Designing a minibinder against a Heligmosomoides polygyrus protein

A site built mostly from β-strands poses a double chemical problem. Its exposed backbone needs hydrogen-bond partners in the right register, while its side chains, some greasy and some positively charged, need neighbours of suitable shape and polarity. The target here is the endo/exonuclease/phosphatase domain-containing protein of Heligmosomoides polygyrus, possibly just one domain of it, and the binder has 93 residues. All structures and binding effects described here are computed, not measured.

Target sequence: MRGLPRAERPRPKKLVRMGTLNVGTMTGRSREVADLMKRRRIEVLCLQETRWKGAKAKEIGEGVKLFYNGVDTKRNGVGIAVAESLKDSVTAVQRISDRIMSLRLDTKEGYWTVMSVYAP

Starting binder: MENFKIAAEDGILYVEFLFDSKKPPNAFAFVFPNKNKTYIMIAYYSKGKYKVKLYEIDENKKAKLVKEKTVKPKDDDVKVLVKVLEEFLKEIE

In silico complex, binder last:
Amino acid sequence: MRGLPRAERPRPKKLVRMGTLNVGTMTGRSREVADLMKRRRIEVLCLQETRWKGAKAKEIGEGVKLFYNGVDTKRNGVGIAVAESLKDSVTAVQRISDRIMSLRLDTKEGYWTVMSVYAP
Amino acid sequence: MENFKIAAEDGILYVEFLFDSKKPPNAFAFVFPNKNKTYIMIAYYSKGKYKVKLYEIDENKKAKLVKEKTVKPKDDDVKVLVKVLEEFLKEIE
């Protein structure tokens, strides 16, 4: 029953800003990405060429949580960063490859999947 | 483009959409490009099927629908959508 949107009463429509950025590397750029999301009011940012190894999640500043996947530090790597307002709404993470991952978000406005794909 | 639009500010590509209880998208994929083009894939689940659309984003940040396909989910939906995306990308090369 959670995850189904409900029309309980008239609500304002919500504008959601989602973006994509080939970051080139996340090394030394975590704060820059977090600040960008805060300044531009981006709630979900798909990242390509993170070049970070591992299948992990990490706080990167400004309440932003980054979910990432990569096999080495030399090439590829994908991530999805979520703003503080949405990080508790993440209900699933699928790390498909070092070029493809997804998150499922269950929010009061609806539930959806976001995929970050690096397909050079 | 039903309930979303493409926007851009200084090198960052954004998708802005209004949540509406009528027909929200079920999935988005942001595809960083082959050969200097960005693609966005959007999928809507309706009547037991995914309607999947692939948009090419040009240098003026305008979206052009370039592929679409209706598929029945057979596995988990992420696997189905990845397969469709891979097919689309091969077809546009």

The binder's second strand and the loop after it pair with the target backbone from K14 to T20, and its third strand pairs from target T113 to A119. A binder helix rests against the target's strands, and binder E9 and D10 form salt bridges with target R40. Each mutant is made from and compared with the reference, the best design so far, which is initially the starting binder. Edits always name binder residues.

F17M, in the second strand, is predicted to be neutral. Methionine keeps both the backbone hydrogen bond to target V16 and the contact with target M18, so a flexible nonpolar chain appears able to stand in for the ring. The edit is not kept.

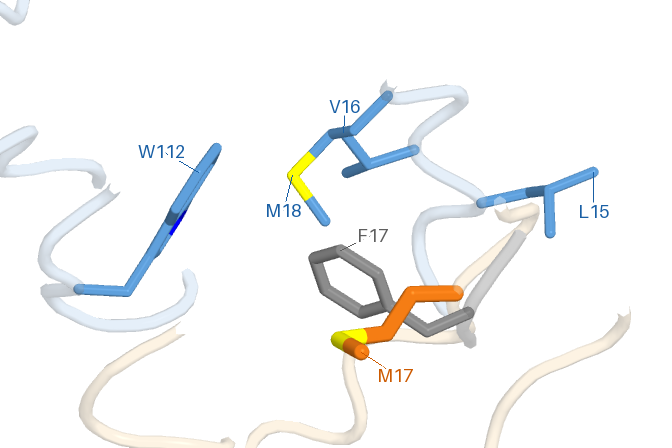
F17M near target V16, M18 and W112, with the old side chain gray, the new one orange and target residues blue. These views use one predicted model apiece and draw its polar contacts as dashes; a bond that most other predictions lack is treated as absent in the text.

Y14F/F17M leaves computed binding about level, and the reference stands. Position 14, also in the second strand, lies against target R40 and I42 with or without its hydroxyl, which suggests that the ring supplies the contact. Binder M17 behaves as before, while binder F19 loses touch with target E109.

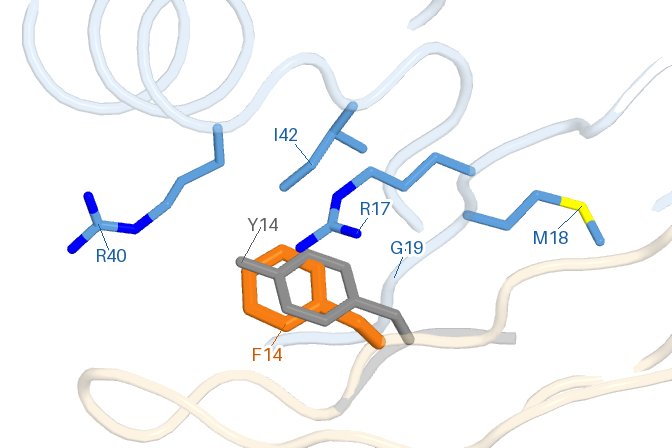
Y14F beside target R17, R40 and I42.

V31F, in the third strand, makes no appreciable difference to predicted affinity and is dropped. Valine rests on target V117, whereas the larger ring only grazes V117 and T20. Binder F32 loses its backbone bond to target A119, perhaps offset by gains that include a salt bridge from binder D20 to target R11.

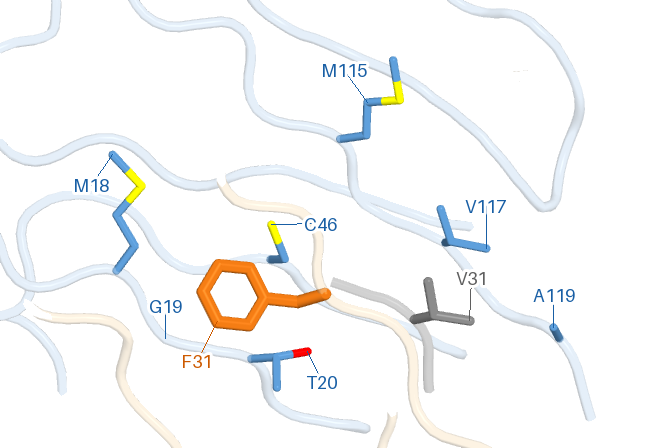
V31F with target T20, M115, V117 and A119.

Y14F/P25R is predicted to be neutral and is not adopted. Binder F14 adds target R17 to its neighbours, while the loop arginine merely brushes target Y111, much as proline does. Binder P24 gains a backbone bond to Y111, but the bond from binder F32 to target A119 goes, and binder K22 comes close to the like charge of target R11.

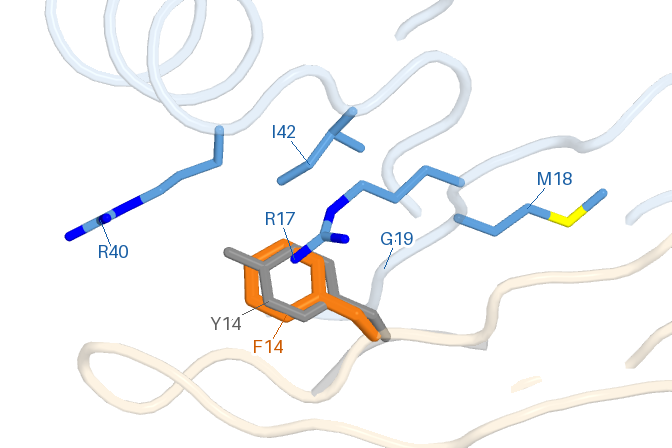
The Y14F edit of Y14F/P25R, near target R17, R40 and I42.

With I12W/V82M, computed binding holds steady, and neither edit is retained. In the second strand, tryptophan keeps target L21 and L36 but gives up I42; in the helix, methionine reaches target I96 as well as I100. Backbone bonds from binder L13 to target T20 and from binder F19 to target K14 disappear, so new contacts may be balanced by poorer strand pairing.

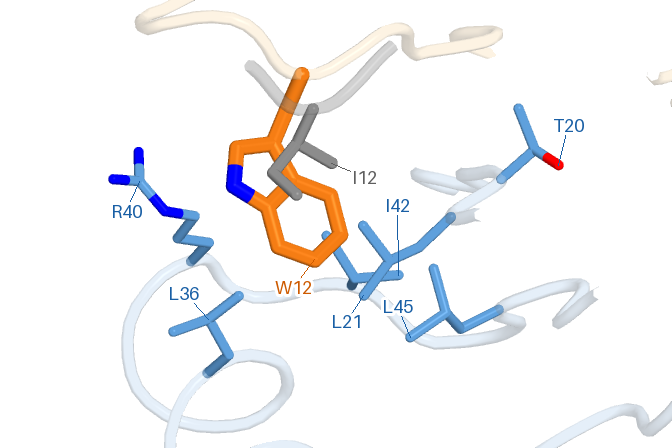
I12W among target L21, L36 and I42.

D10E leaves predicted affinity essentially unchanged, so aspartate stays. The longer acid in this loop retains the salt bridge to target R40, adds another to R39 and leans on L36 and R40. Exposed ion pairs compete with water, which may explain why the extra reach earns nothing.

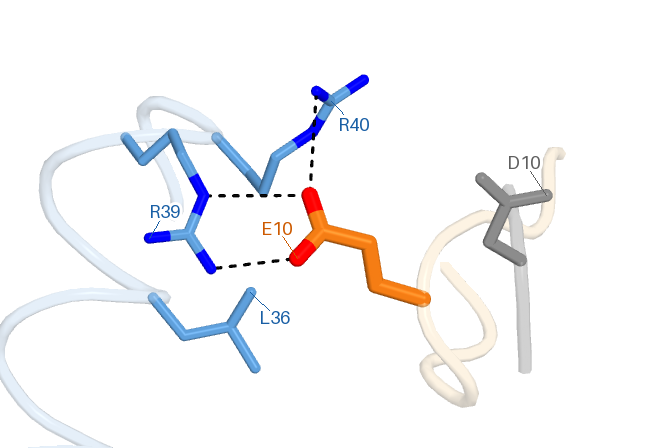
D10E facing target L36, R39 and R40.

L89P is predicted to be deleterious and is discarded. Leucine makes only glancing contact with target A119, and proline has no steady partner on the target. So small a loss hardly explains the result. More likely, proline disturbs the binder's helix, since it has no amide hydrogen and constrains the backbone.

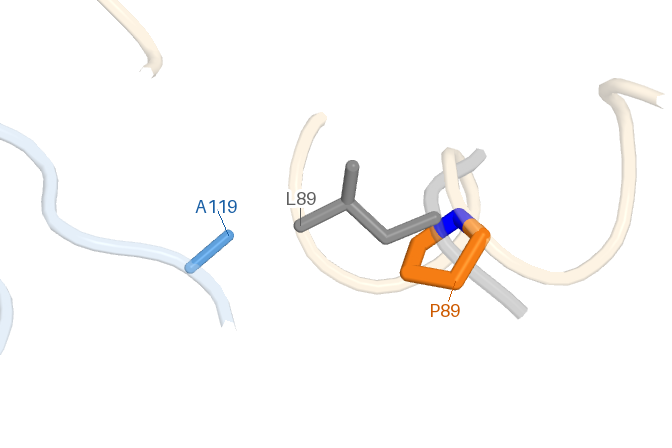
L89P near target A119.

For I12L, the predicted effect is neutral, and isoleucine remains. Leucine still meets target L36 and I42 but no longer L21. Together with the tryptophan mutant, this suggests that the nonpolar patch accepts several shapes without rewarding any of those tried.

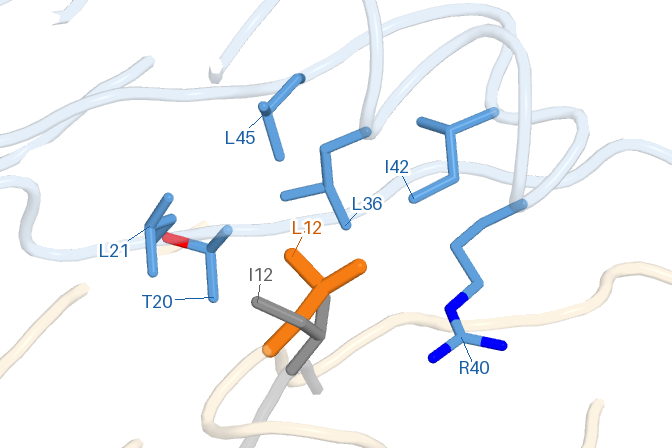
I12L beside target L21, L36 and I42.

N26G has little effect on computed binding and is not carried forward. This third-strand residue bonds to target T113 through its backbone, which glycine does just as asparagine does. The side-chain amide appears dispensable.

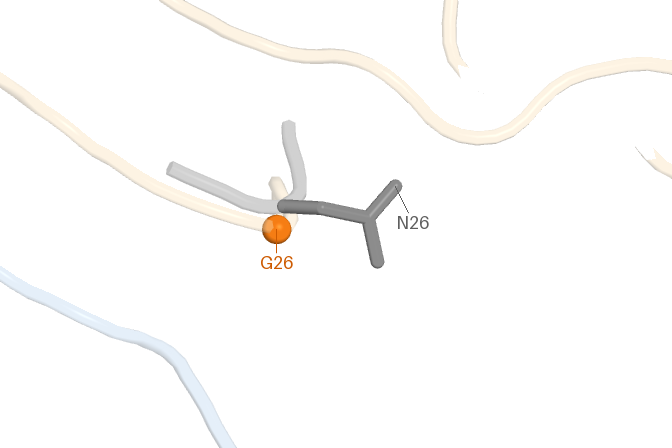
N26G, with no target residue near enough to be drawn.

With A27N/N34Y, predicted affinity decreases, and the reference is retained. Asparagine in the third strand only skims target Y111, W112 and T113, where alanine skims T113, and the loop tyrosine contacts target A119 in place of P120. Binder L13 and N26 lose their backbone bonds to target T20 and T113, respectively. Disturbed pairing is a plausible cause, as asparagine is a poor strand former, but neither edit can be blamed alone.

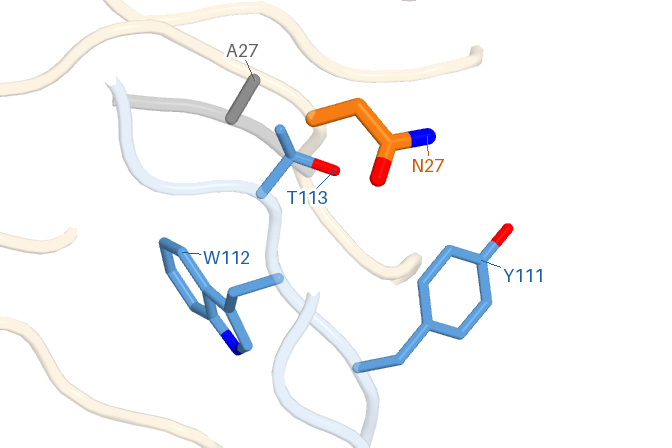
A27N next to target Y111, W112 and T113.

E16W/L18Y, both in the second strand, is neutral in the prediction and is set aside. Tryptophan keeps contact with target L15 but loses R17, salt bridge included, while tyrosine takes leucine's place against target K13. Binder F30 also gains target V114. Either the salt bridge is worth little or the other changes compensate.

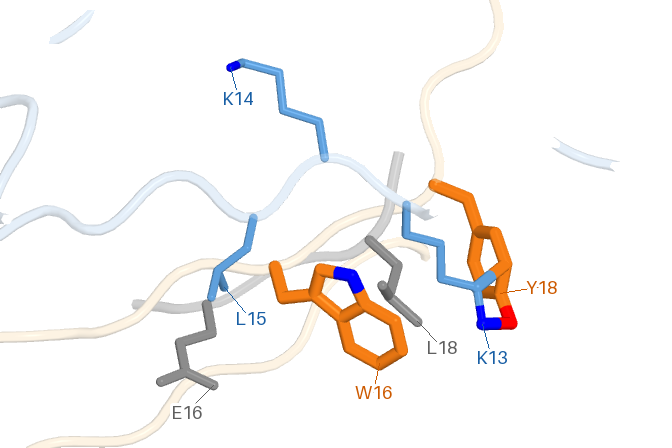
E16W/L18Y near target K13, K14 and L15, with the old binder laid onto the new pose.

Computed binding stays about the same with L18E, which is not kept. An acid might seem suited to target K13 and K14, yet glutamate forms no salt bridge and trades leucine's contact with K13 for marginal ones along target K13 to L15. This side chain seems to contribute little.

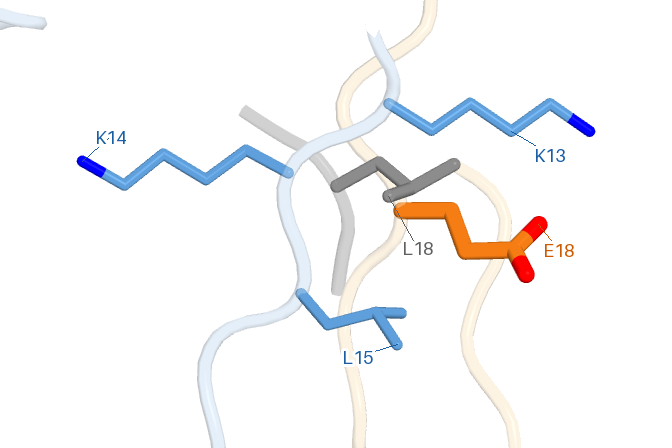
L18E alongside target K13, K14 and L15.

L13K is predicted to be neutral, leaving the reference in place. Leucine lies against target T20 and bonds to its backbone, whereas lysine scarcely reaches it. Contacts elsewhere with target K13, E109 and Y118 also lapse. The contacts do not explain why these losses are tolerated.

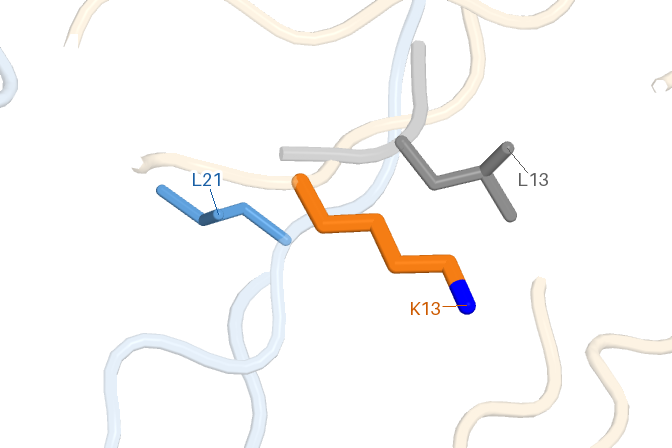
L13K near target L21, with the old binder superimposed on the new pose.

With F19M/F32L, computed binding goes up, and this mutant becomes the reference. In the loop after the second strand, methionine keeps the backbone bond to target K14 and the contacts with E109, G110 and W112, and also reaches V16. In the third strand, leucine lets go of target Y118 but preserves contact with N22 and Q48 and the backbone bonds to V117 and A119. Aliphatic chains may fit more easily than rigid rings, although the share of each edit is unknown.

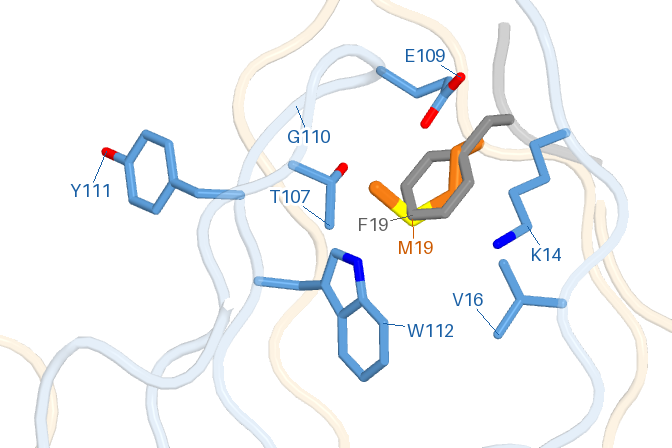
F19M among target K14, V16, E109, G110 and W112.

Against this new reference, P25K leaves predicted affinity about the same and is not adopted. Lysine keeps proline's contact with target Y111 and adds a hydrogen bond to it, while binder P24 pairs with its backbone. A more flexible loop, or the lost side-chain contact between binder F17 and target V16, may cancel these gains.

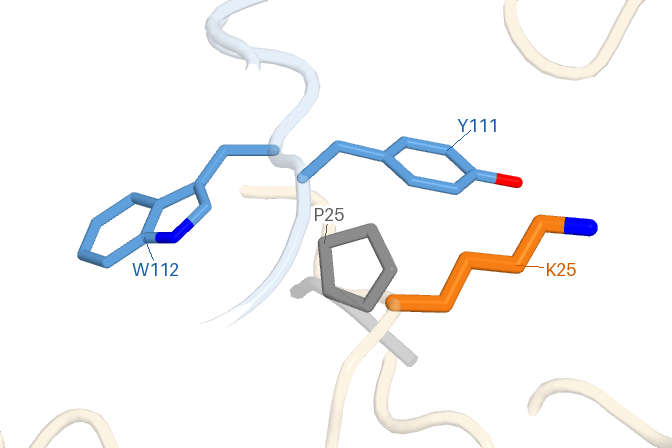
P25K beside target Y111 and W112.

P25V is also predicted to be neutral, so proline stays. Valine sits more loosely against target Y111 than proline does. Since neither tightening nor loosening this contact shifts the outcome, position 25 probably carries little of the interface.

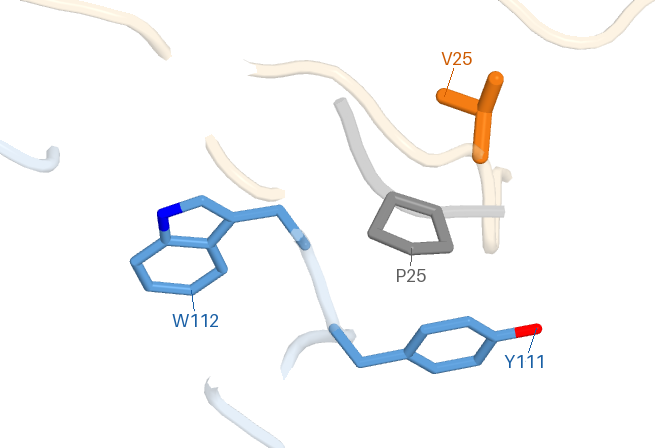
P25V beside target Y111 and W112.

F17M/L18V produces no clear change in computed binding and is dropped. Methionine holds the backbone bond to target V16, while its side chain exchanges target V16 and M18 for W112. Valine keeps target L15 and adds K13. The strand seems to tolerate such nonpolar swaps while its pairing persists.

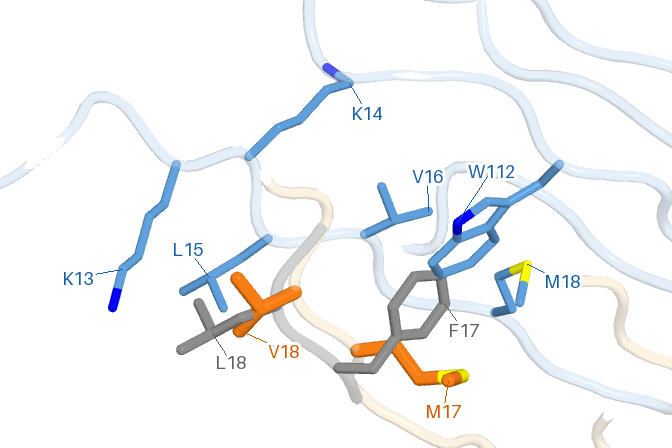
F17M/L18V with target K13, L15, V16, M18 and W112.

M19L is predicted to be beneficial and is carried into the reference. Leucine retains the backbone bond to target K14 and the contacts with V16, E109, G110 and W112, and now nestles against K14 too. Nearby, binder D20 gains contact with target K14 and binder F28 with target W112, although binder S21 loses its backbone bond to target E109 and binder E9 its salt bridge to target R40. This single edit isolates position 19, where a compact, branched chain may fit better and give up less flexibility than methionine.

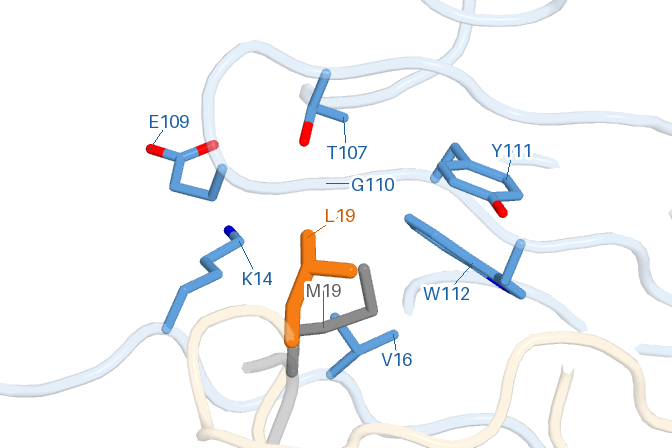
M19L among target K14, V16, E109, G110 and W112.

The best design overall is F19L/F32L relative to the starting binder, and its predicted improvement over that start is large.

Final binder: MENFKIAAEDGILYVEFLLDSKKPPNAFAFVLPNKNKTYIMIAYYSKGKYKVKLYEIDENKKAKLVKEKTVKPKDDDVKVLVKVLEEFLKEIE

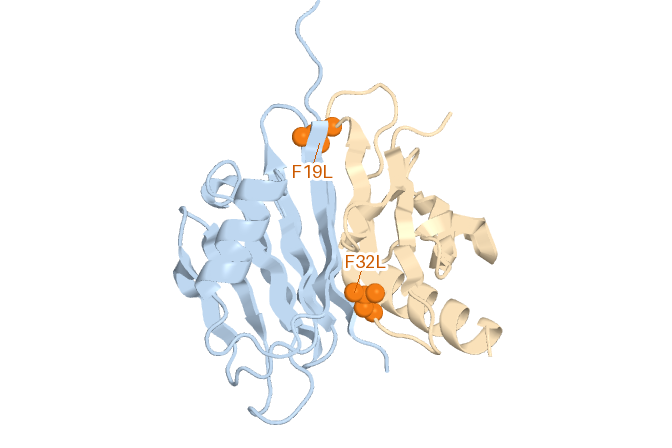
The final complex, with the target pale blue, the binder pale orange and the changed side chains, L19 and L32, as orange spheres.

The predictions favor a binder that continues the target's strands. In the confidently modelled final interface, binder positions 13, 15, 17 and 19 pair with the backbone of target T20, M18, V16 and K14, and positions 26, 28, 30 and 32 pair along target T113 to A119. Nonpolar side chains cover this framework: binder F17, F28 and F30 gather around target M18, and binder V78, L81, V82 and L85 in the helix cover the face bearing target I100, M115 and V117. Most of these residues are never varied, so their importance is inferred from structure.

The clearest preference is for leucine at binder position 19, against target K14, V16 and W112. Leucine also suits position 32, near target T20 and Q48, though it is never tested alone. Acidic binder residues complement target R17 and R40, but an extra salt bridge brings no predicted gain, and positions 12, 14, 17, 18, 25 and 26 tolerate the substitutions tried. The predictions disfavor proline in the helix at position 89 and the A27N/N34Y combination, and they give no reward for simply adding aromatic bulk.